# Side-chain replacements in an antibody Fv against a DUF7673 domain-containing protein

A helical leucine of the DUF7673 domain-containing protein marks this site, touched by both chains of the starting antibody Fv. Around it lie further nonpolar side chains, with basic and acidic patches beyond. All structures and binding effects here are computed predictions, not measurements, and may be mistaken.

Target sequence: MTKNEESLGKLFGAQLVKSLIDIQATKVLRRLVPAALCHTETGGVVGRLLLGLEDGEAHPFNLNDLRRLDPILQDECLLVIALDGTAMLKVRQRIERDDNGRVVWALLNSMWAPKQPNA

Starting Fv: VH: EVQLVQSGAEVKKPGASVKVSCKASGYTFTDYFMHWVRQAPGQGLEWIGYILPKYGDTTYRRKFQGRVTMTADTSTSTVYMELSSLRSEDTAVYYCARAGSEDDYSSLAYWGQGTLVTVSS VL: DVQVTQSPSSLSASVGDRVTITCRSSQSDRFLQLLSSISWYLHKPGKAPQLLIYENTKRASGVPDRFSGSGSGTDFTLTISSLQPEDFATYYCQQSLLQSVTFGQGTKVEIK

A model of the two together, with the target as the first chain:
């Protein structure tokens, strides 16, 4: 069917208007942030993913954790990964643009950033 | 206050072209998608395409590809839609409409008053 | 291109009735469904269309509480909880998906 030819290939192809990538990434993030702010196993997976997309060296993400998500949330996480790779703004910038976004970003770090043993 | 003011009604012969203007005010013109939508007599709403004035990026419905051109003039905060090779089926009211936010390219929160284009022999 | 189909094409109802209009998207891909957005519009002859609902469920500024949007995936609904005389109009759903924007064919609501 002609409609089924509009697969994920079109999303990842060079046919999207540049600004649509950032718009869609922001919309997916607005759905993921509430999940990441829950003190749950699911919230931890999403939260660590968001931190890792911003700074993977400081916040390594275990890809196996995606298997713990329900199918819809798993799809949302895969979407943000795909969109972030070509987006102009980074995850932190997109979150901090919203009301209370600086507080949200600080809270995500407080909740999910790895704690390092001190010497 | 957001306002979209369109040019006046036009009467054209088949084969001609028409260029409708939409002057925007009350917001940062370059940052919002502007759409064009038409309604022929007795018909529903039909999306034609959009432009993002910041980059001049356009997308047109396939049906209109090759006949429509949208442009933006940032110095006058005006978007134009030109439709060529007019047919009687192009008789319609043409609306410009602005997207609802910078992060929402497609919900059409603000509409111009409409421009009647009549194509008759 | 994605197609959206409204039902019914027209309906008659009395003031105070609950009215439900449905919009079905032809897009079955679960990833693309997450990128789609449904809006609903009210249109009266001689006036510009008016946005009622955006992002599937959000009511636009100034729109009365009796209007609500619901649905996900392929099936979406506009509900008018108690029809008022001023609600006699034609209603359109609109789906956006990637670069594609599509209006449904419209639903005419006639008040008896």
């Amino acid at each position: 069917m002609t409609k089924n030819e509009e697969s994920l290939g079109k999303l990842f192809g060079a046919q999207l208007v540049k600004s649509l990538i950032d718009i869609q990434a922001t919309k997916v993030l607005r759905r993921l942030v509430p999940a990441a702010l829950c003190h749950t196993e699911t919230g931890g997976v999403v939260g660590r993913l968001l931190l890792g997309l911003e700074d993977g060296e400081a916040h390594p993400f275990n890809l196996n954790d995606l298997r713990r998500l329900d199918p819809i949330l798993q799809d949302e996480c895969l979407l943000v990964i795909a969109l972030d790779g070509t987006a102009m703004l980074k995850v932190r910038q997109r979150i901090e643009r919203d009301d209370n976004g600086r507080v949200v970003w600080a809270l995500l770090n407080s909740m999910w950033a790895p704690k390092q043993p001190n010497a | 206050e957001v306002q979209l003011v369109q040019s006046g009604a036009e009467v054209k012969k088949p084969g001609a072209s028409v260029k409708v203007s939409c002057k925007a005010s009350g917001y940062t013109f370059t940052d919002y998608f502007m759409h064009w939508v038409r309604q022929a007599p007795g018909q529903g709403l039909e999306w034609i395409g959009y432009i993002l004035p910041k980059y001049g990026d356009t997308t047109y419905r396939r049906k209109f590809q090759g006949r429509v051109t949208m442009t933006a003039d940032t110095s006058t905060s005006t978007v134009y839609m030109e439709l060529s090779s007019l047919r009687s089926e192009d008789t319609a009211v043409y609306y410009c409409a602005r997207a609802g936010s910078e992060d929402d390219y497609s919900s059409l929160a603000y509409w111009g008053q409409g421009t009647l284009v009549t194509v008759s022999s | 291109d994605v197609q959206v189909t409204q039902s019914p094409s027209s309906l008659s109802a009395s003031v105070g009735d609950r009215v439900t209009i449905t919009c079905r998207s032809s897009q079955s891909d679960r990833f693309l469904q997450l990128l789609s957005s449904i809006s609903w519009y009210l249109h009266k002859p001689g006036k510009a269309p008016q946005l009622l609902i955006y992002e599937n469920t959000k009511r636009a500024s100034g729109v009365p509480d009796r209007f609500s949007g619901s649905g996900s995936g392929t099936d979406f609904t506009l509900t008018i909880s108690s029809l008022q005389p001023e609600d006699f109009a034609t209603y359109y759903c609109q789906q956006s998906l990637l670069q594609s924007v599509t209006f449904g064919q419209g639903t005419k609501v006639e008040i008896k």

Numbering is sequential along each chain, not by an antibody scheme. The leucine is target Leu20. Each design is made from and compared with the template, the best design so far.

## Heavy-chain F33D with light-chain L35Y

Heavy-chain Phe33 in CDR-H1 rests against target Ile23. Light-chain Leu35 in CDR-L1 contacts target Gln24 and Leu79 and makes a backbone hydrogen bond to Gln24. With both replaced, the design ranks far worse. No reliable pose emerges, so contacts cannot explain the result, and neither replacement can be singled out.

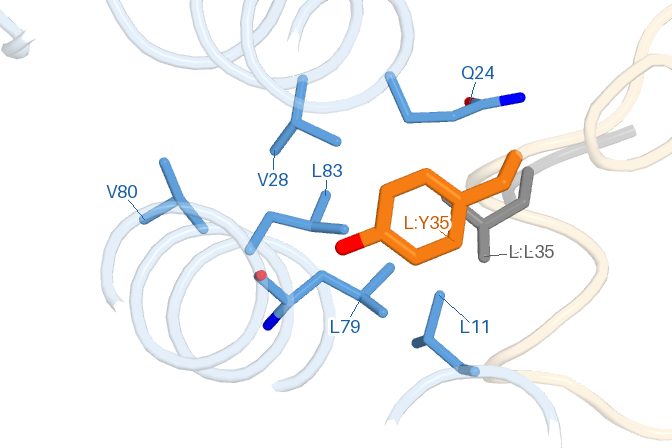
Light-chain L35Y is laid onto the template's pose near target Gln24, Leu79 and Leu83, with the old side chain gray, the new one orange and target residues blue. Each close-up shows one of several predicted models, with close polar atoms joined by dashes; the text goes by what most predictions agree on, which may be fewer bonds.

## Light-chain Q99L

Light-chain Gln99 in CDR-L3 lies against target Leu16 and Leu20. Leucine here ranks better, and this design becomes the template. The new side chain keeps the Leu20 contact while the pose shifts. Heavy-chain Phe33 reaches target Leu16, heavy-chain Tyr55 meets Gln15, and heavy-chain Asp57 trades its Val17 contact for a hydrogen bond to the Leu16 backbone. Light-chain Phe31 and Leu98 lose target Leu79 and Leu16, respectively. A nonpolar side chain probably suits this leucine-rich surface better than an amide, though the shift may also contribute.

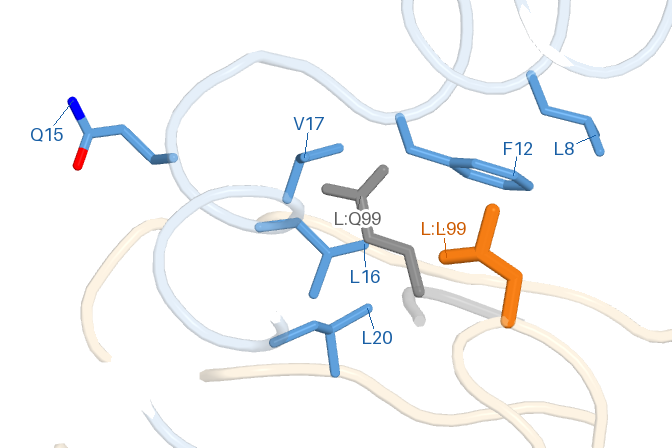
Light-chain Q99L is shown with target Phe12, Leu16, Val17 and Leu20.

## Heavy-chain F33M with light-chain E55Q

Heavy-chain Phe33 now spans target Leu16, Leu20 and Ile23, while light-chain Glu55 in CDR-L2 only grazes target Lys27. The double replacement ranks far worse and yields no dependable pose. Losing either the flat ring or the negative charge near Lys27 could matter, but the effects are not separated.

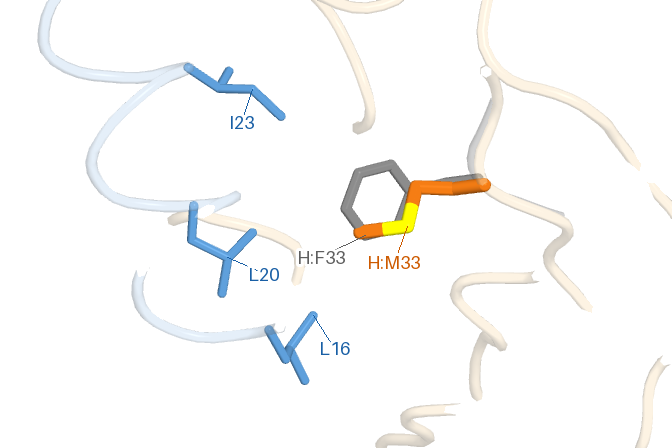
Heavy-chain F33M is laid onto the template's pose beside target Leu16, Leu20 and Ile23.

## Heavy-chain T58A

Heavy-chain Thr58 in CDR-H2 makes only marginal contact with target Leu16. The alanine design ranks better and is carried forward. Ala58 is just as peripheral, but heavy-chain Asp57 gains contact with target Gly13, and light-chain Leu98 with target Leu20. The benefit may be indirect, through a small adjustment of the loop.

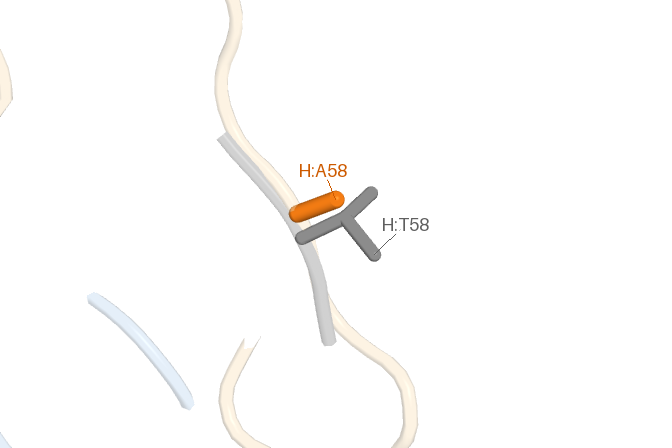
Heavy-chain T58A is shown with no target residue close enough to draw.

## Heavy-chain A99P

Heavy-chain Ala99 in CDR-H3 has no persistent contact with the target. Proline leaves the ranking about the same and is not adopted. It likewise stays clear of the target, and heavy-chain Asp57 loses its Gly13 contact. The loop appears to tolerate the added backbone constraint without benefiting from it.

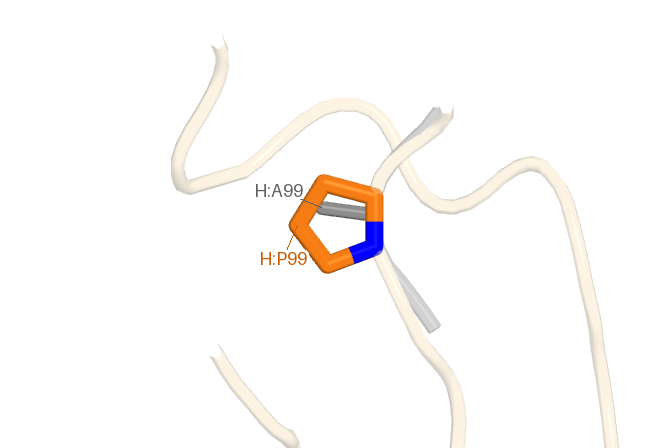
Heavy-chain A99P is shown with no target residue within drawing range.

## Heavy-chain A58F

This replacement puts a large ring at heavy-chain Ala58, which only brushes target Leu16. The design ranks about level with the template, so alanine stays. Phe58 engages Leu16 no more closely. Since small and large side chains fare alike, the earlier gain may reflect removal of threonine's hydroxyl or branching rather than a need for less bulk.

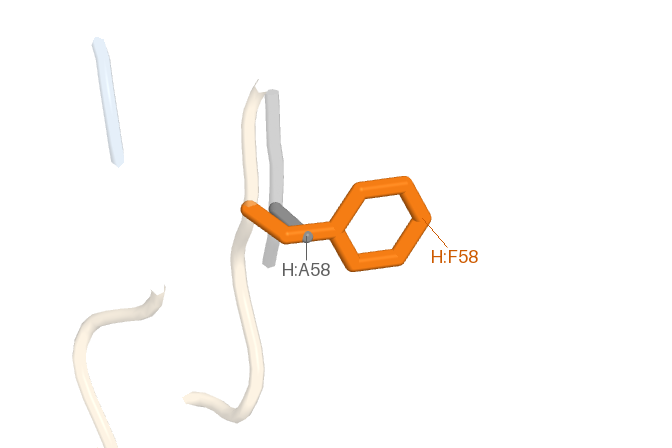
Heavy-chain A58F is shown with no target residue near enough to include.

## Light-chain L35Y

Light-chain Leu35, which sits against target Gln24 and Leu79, is now the only residue replaced. The result ranks far worse. Tyrosine keeps both neighbors and reaches target Leu83, but the backbone hydrogen bond to Gln24 disappears. So do the backbone hydrogen bond from light-chain Leu34 to target Arg31 and the contact of heavy-chain Asp57 with Gly13. The larger ring probably displaces CDR-L1. This replacement could account for the first design's result, leaving the effect of heavy-chain F33D unknown.

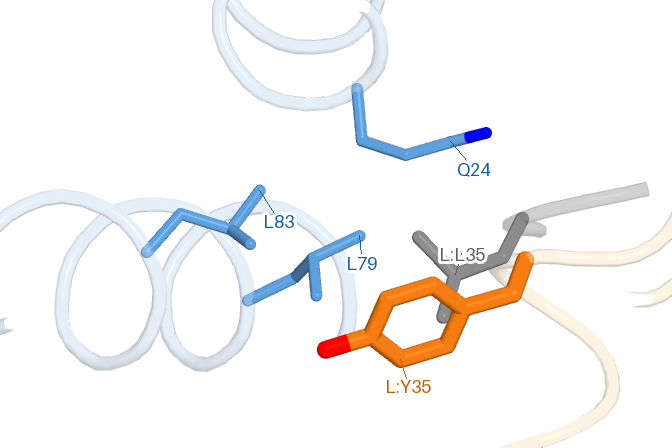
Light-chain L35Y is shown with target Gln24, Leu79 and Leu83.

## Light-chain L99F

In the current template, light-chain Leu99 touches target Leu16 and Leu20. Phenylalanine ranks worse. The ring retains only Leu20, and although heavy-chain Leu52 gains contact with target Leu16, light-chain Leu98 loses Leu20. The hydrogen bonds from heavy-chain Asp57 to Leu16 and from light-chain Leu35 to Gln24 also go. Nonpolar character alone seems insufficient here, and shape probably matters too.

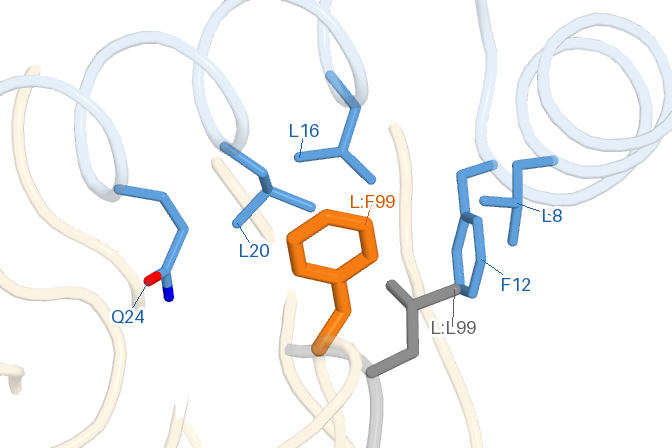
Light-chain L99F is shown with target Phe12, Leu16, Leu20 and Gln24.

## Heavy-chain D103Q with light-chain L99Y

Heavy-chain Asp103 in CDR-H3 forms salt bridges with target Arg30 and Arg97, while light-chain Leu99 contacts target Leu16 and Leu20. Together the replacements rank far worse. Neutral Gln103 only skims the arginines and nearby residues, Tyr99 keeps just Leu20, and light-chain Leu98 loses its Leu20 contact. Lost charge pairing and a poorly fitting ring are both plausible causes, and this design cannot apportion them.

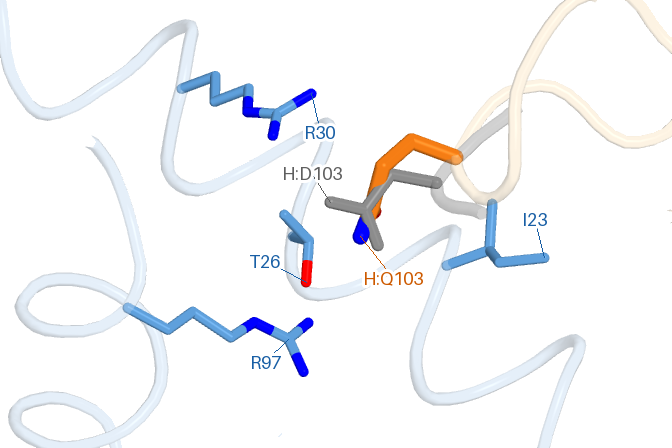
Heavy-chain D103Q is shown with target Ile23, Thr26, Arg30 and Arg97.

## Heavy-chain D57E with heavy-chain S106A

Heavy-chain Asp57 in CDR-H2 touches target Gly13 and Leu16 and hydrogen-bonds to the Leu16 backbone. Heavy-chain Ser106 in CDR-H3 has no lasting target contact. This pair ranks better, and both replacements enter the template. Glu57 lies against Gly13 and Gln15 and hydrogen-bonds to the backbones of both Gln15 and Leu16, while Ala106 remains out of steady contact. Glutamate's extra methylene may place the carboxylate better against the backbone amides, although an indirect contribution from Ala106 cannot be excluded.

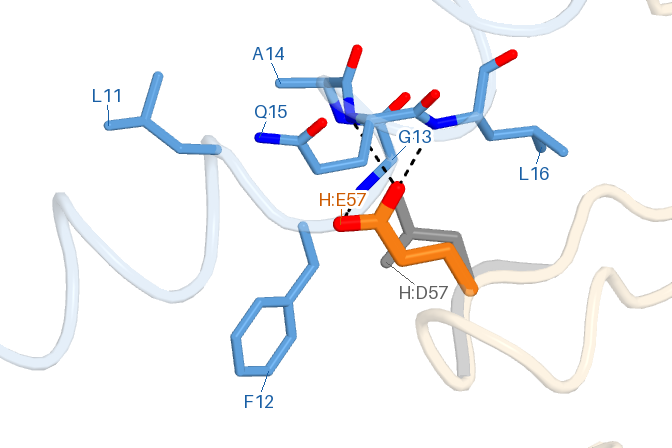
Heavy-chain D57E is shown with target Gly13, Ala14, Gln15 and Leu16.

## Light-chain L99Y

Tyrosine now replaces light-chain Leu99, beside target Leu16 and Leu20, with no accompanying change. The design ranks worse. Tyr99 contacts target Phe12, Val17 and Leu20 but gives up Leu16, and light-chain Leu98 loses contact with target Gln24. The new neighbors apparently do not make up for leucine's fit. The steeper fall alongside heavy-chain D103Q suggests that Asp103 matters too, though the templates differ.

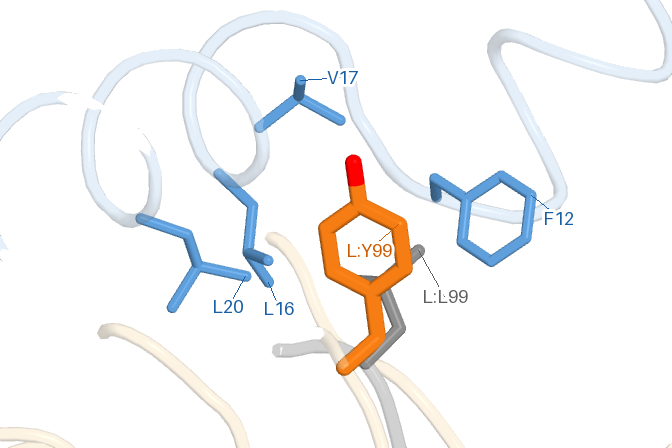
Light-chain L99Y is shown with target Phe12, Leu16, Val17 and Leu20.

## Light-chain L35W

Light-chain Leu35 still adjoins target Gln24 and Leu79, with its backbone hydrogen bond to Gln24. With tryptophan, the design ranks far worse. Like tyrosine, it extends to target Leu83 and loses that bond. Heavy-chain Asp103 also loses its close packing with Arg30 and its salt bridge to Arg97, and light-chain Phe31 leaves target Asp75. Extra bulk here seems to disturb the seating of both chains.

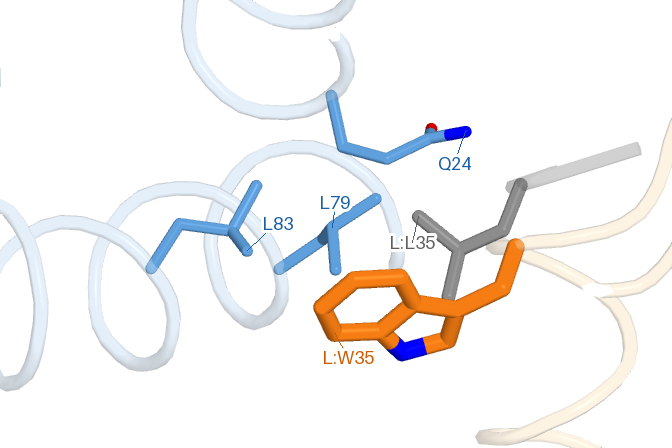
Light-chain L35W is shown with target Gln24, Leu79 and Leu83.

## Light-chain L99F on the template with heavy-chain Glu57 and Ala106

Phenylalanine again replaces light-chain Leu99, which contacts target Leu16 and Leu20. It ranks worse on this template too. The ring keeps Leu20 but not Leu16, which heavy-chain Leu52 picks up. No hydrogen bonds are lost this time, so poorer local fit is the likelier shared explanation.

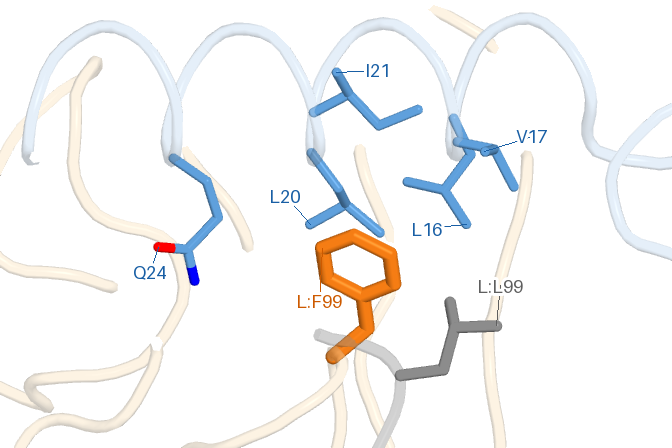
Light-chain L99F is shown with target Leu16, Val17, Leu20 and Ile21.

## Heavy-chain E57Y

Heavy-chain Glu57 contacts target Gly13 and Gln15 and hydrogen-bonds to the backbones of Gln15 and Leu16. The tyrosine design ranks far worse, and glutamate is retained. Tyr57 lies across target Gly9, Phe12, Gly13 and Leu16 but makes neither hydrogen bond. This stretch of backbone probably needs a well-placed acceptor more than it needs cover from a ring.

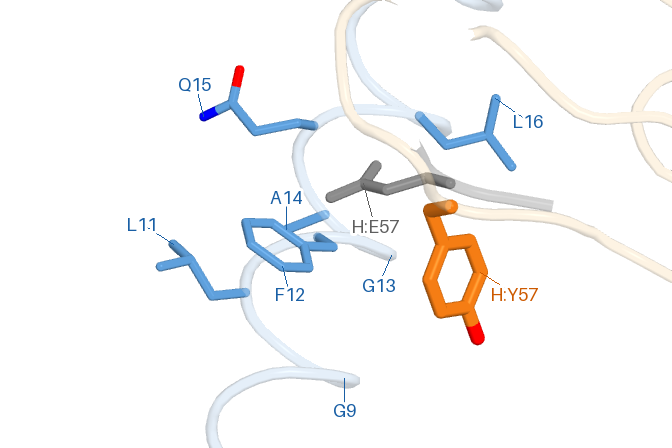
Heavy-chain E57Y is shown with target Gly9, Phe12, Gly13, Gln15 and Leu16.

## Light-chain Q99L with heavy-chain D57E, T58A and S106A

The best design overall carries these four replacements and ranks far better than the start. Its predicted interface is moderately confident.

Final Fv: VH: EVQLVQSGAEVKKPGASVKVSCKASGYTFTDYFMHWVRQAPGQGLEWIGYILPKYGEATYRRKFQGRVTMTADTSTSTVYMELSSLRSEDTAVYYCARAGSEDDYASLAYWGQGTLVTVSS VL: DVQVTQSPSSLSASVGDRVTITCRSSQSDRFLQLLSSISWYLHKPGKAPQLLIYENTKRASGVPDRFSGSGSGTDFTLTISSLQPEDFATYYCQQSLLLSVTFGQGTKVEIK

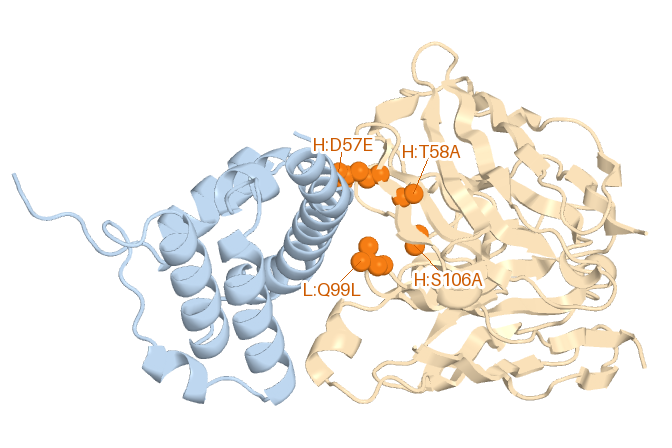
The final complex is shown with the target pale blue, the binder pale orange and the side chains that differ from the start as orange spheres.

## What the target wants from a binder

The predictions favor nonpolar cover over target Leu16, Leu20 and Ile23, supplied by heavy-chain Phe33, Tyr50 and Tyr105 and light-chain Leu99. At light-chain position 99, leucine is preferred to glutamine, phenylalanine and tyrosine. Keeping heavy-chain Phe33 is prudent, although it is never replaced alone. At light-chain position 35, leucine fits against target Gln24 and Leu79 while preserving the backbone hydrogen bonds of CDR-L1.

Around this core, the models favor carboxylates: heavy-chain Glu57 at the backbone of target Gln15 and Leu16, and heavy-chain Asp103 at target Arg30 and Arg97, despite nearby target Asp98. Salt bridges from heavy-chain Asp104 to target Lys27 and from light-chain Arg30 to target Asp75 are modelled but not probed. Heavy-chain position 58 accepts alanine or phenylalanine.

Above all, the predictions argue against large rings at light-chain positions 35 and 99 and heavy-chain position 57. Even where such rings reach more of the target, they give up a hydrogen bond or a leucine contact, and predicted binding suffers.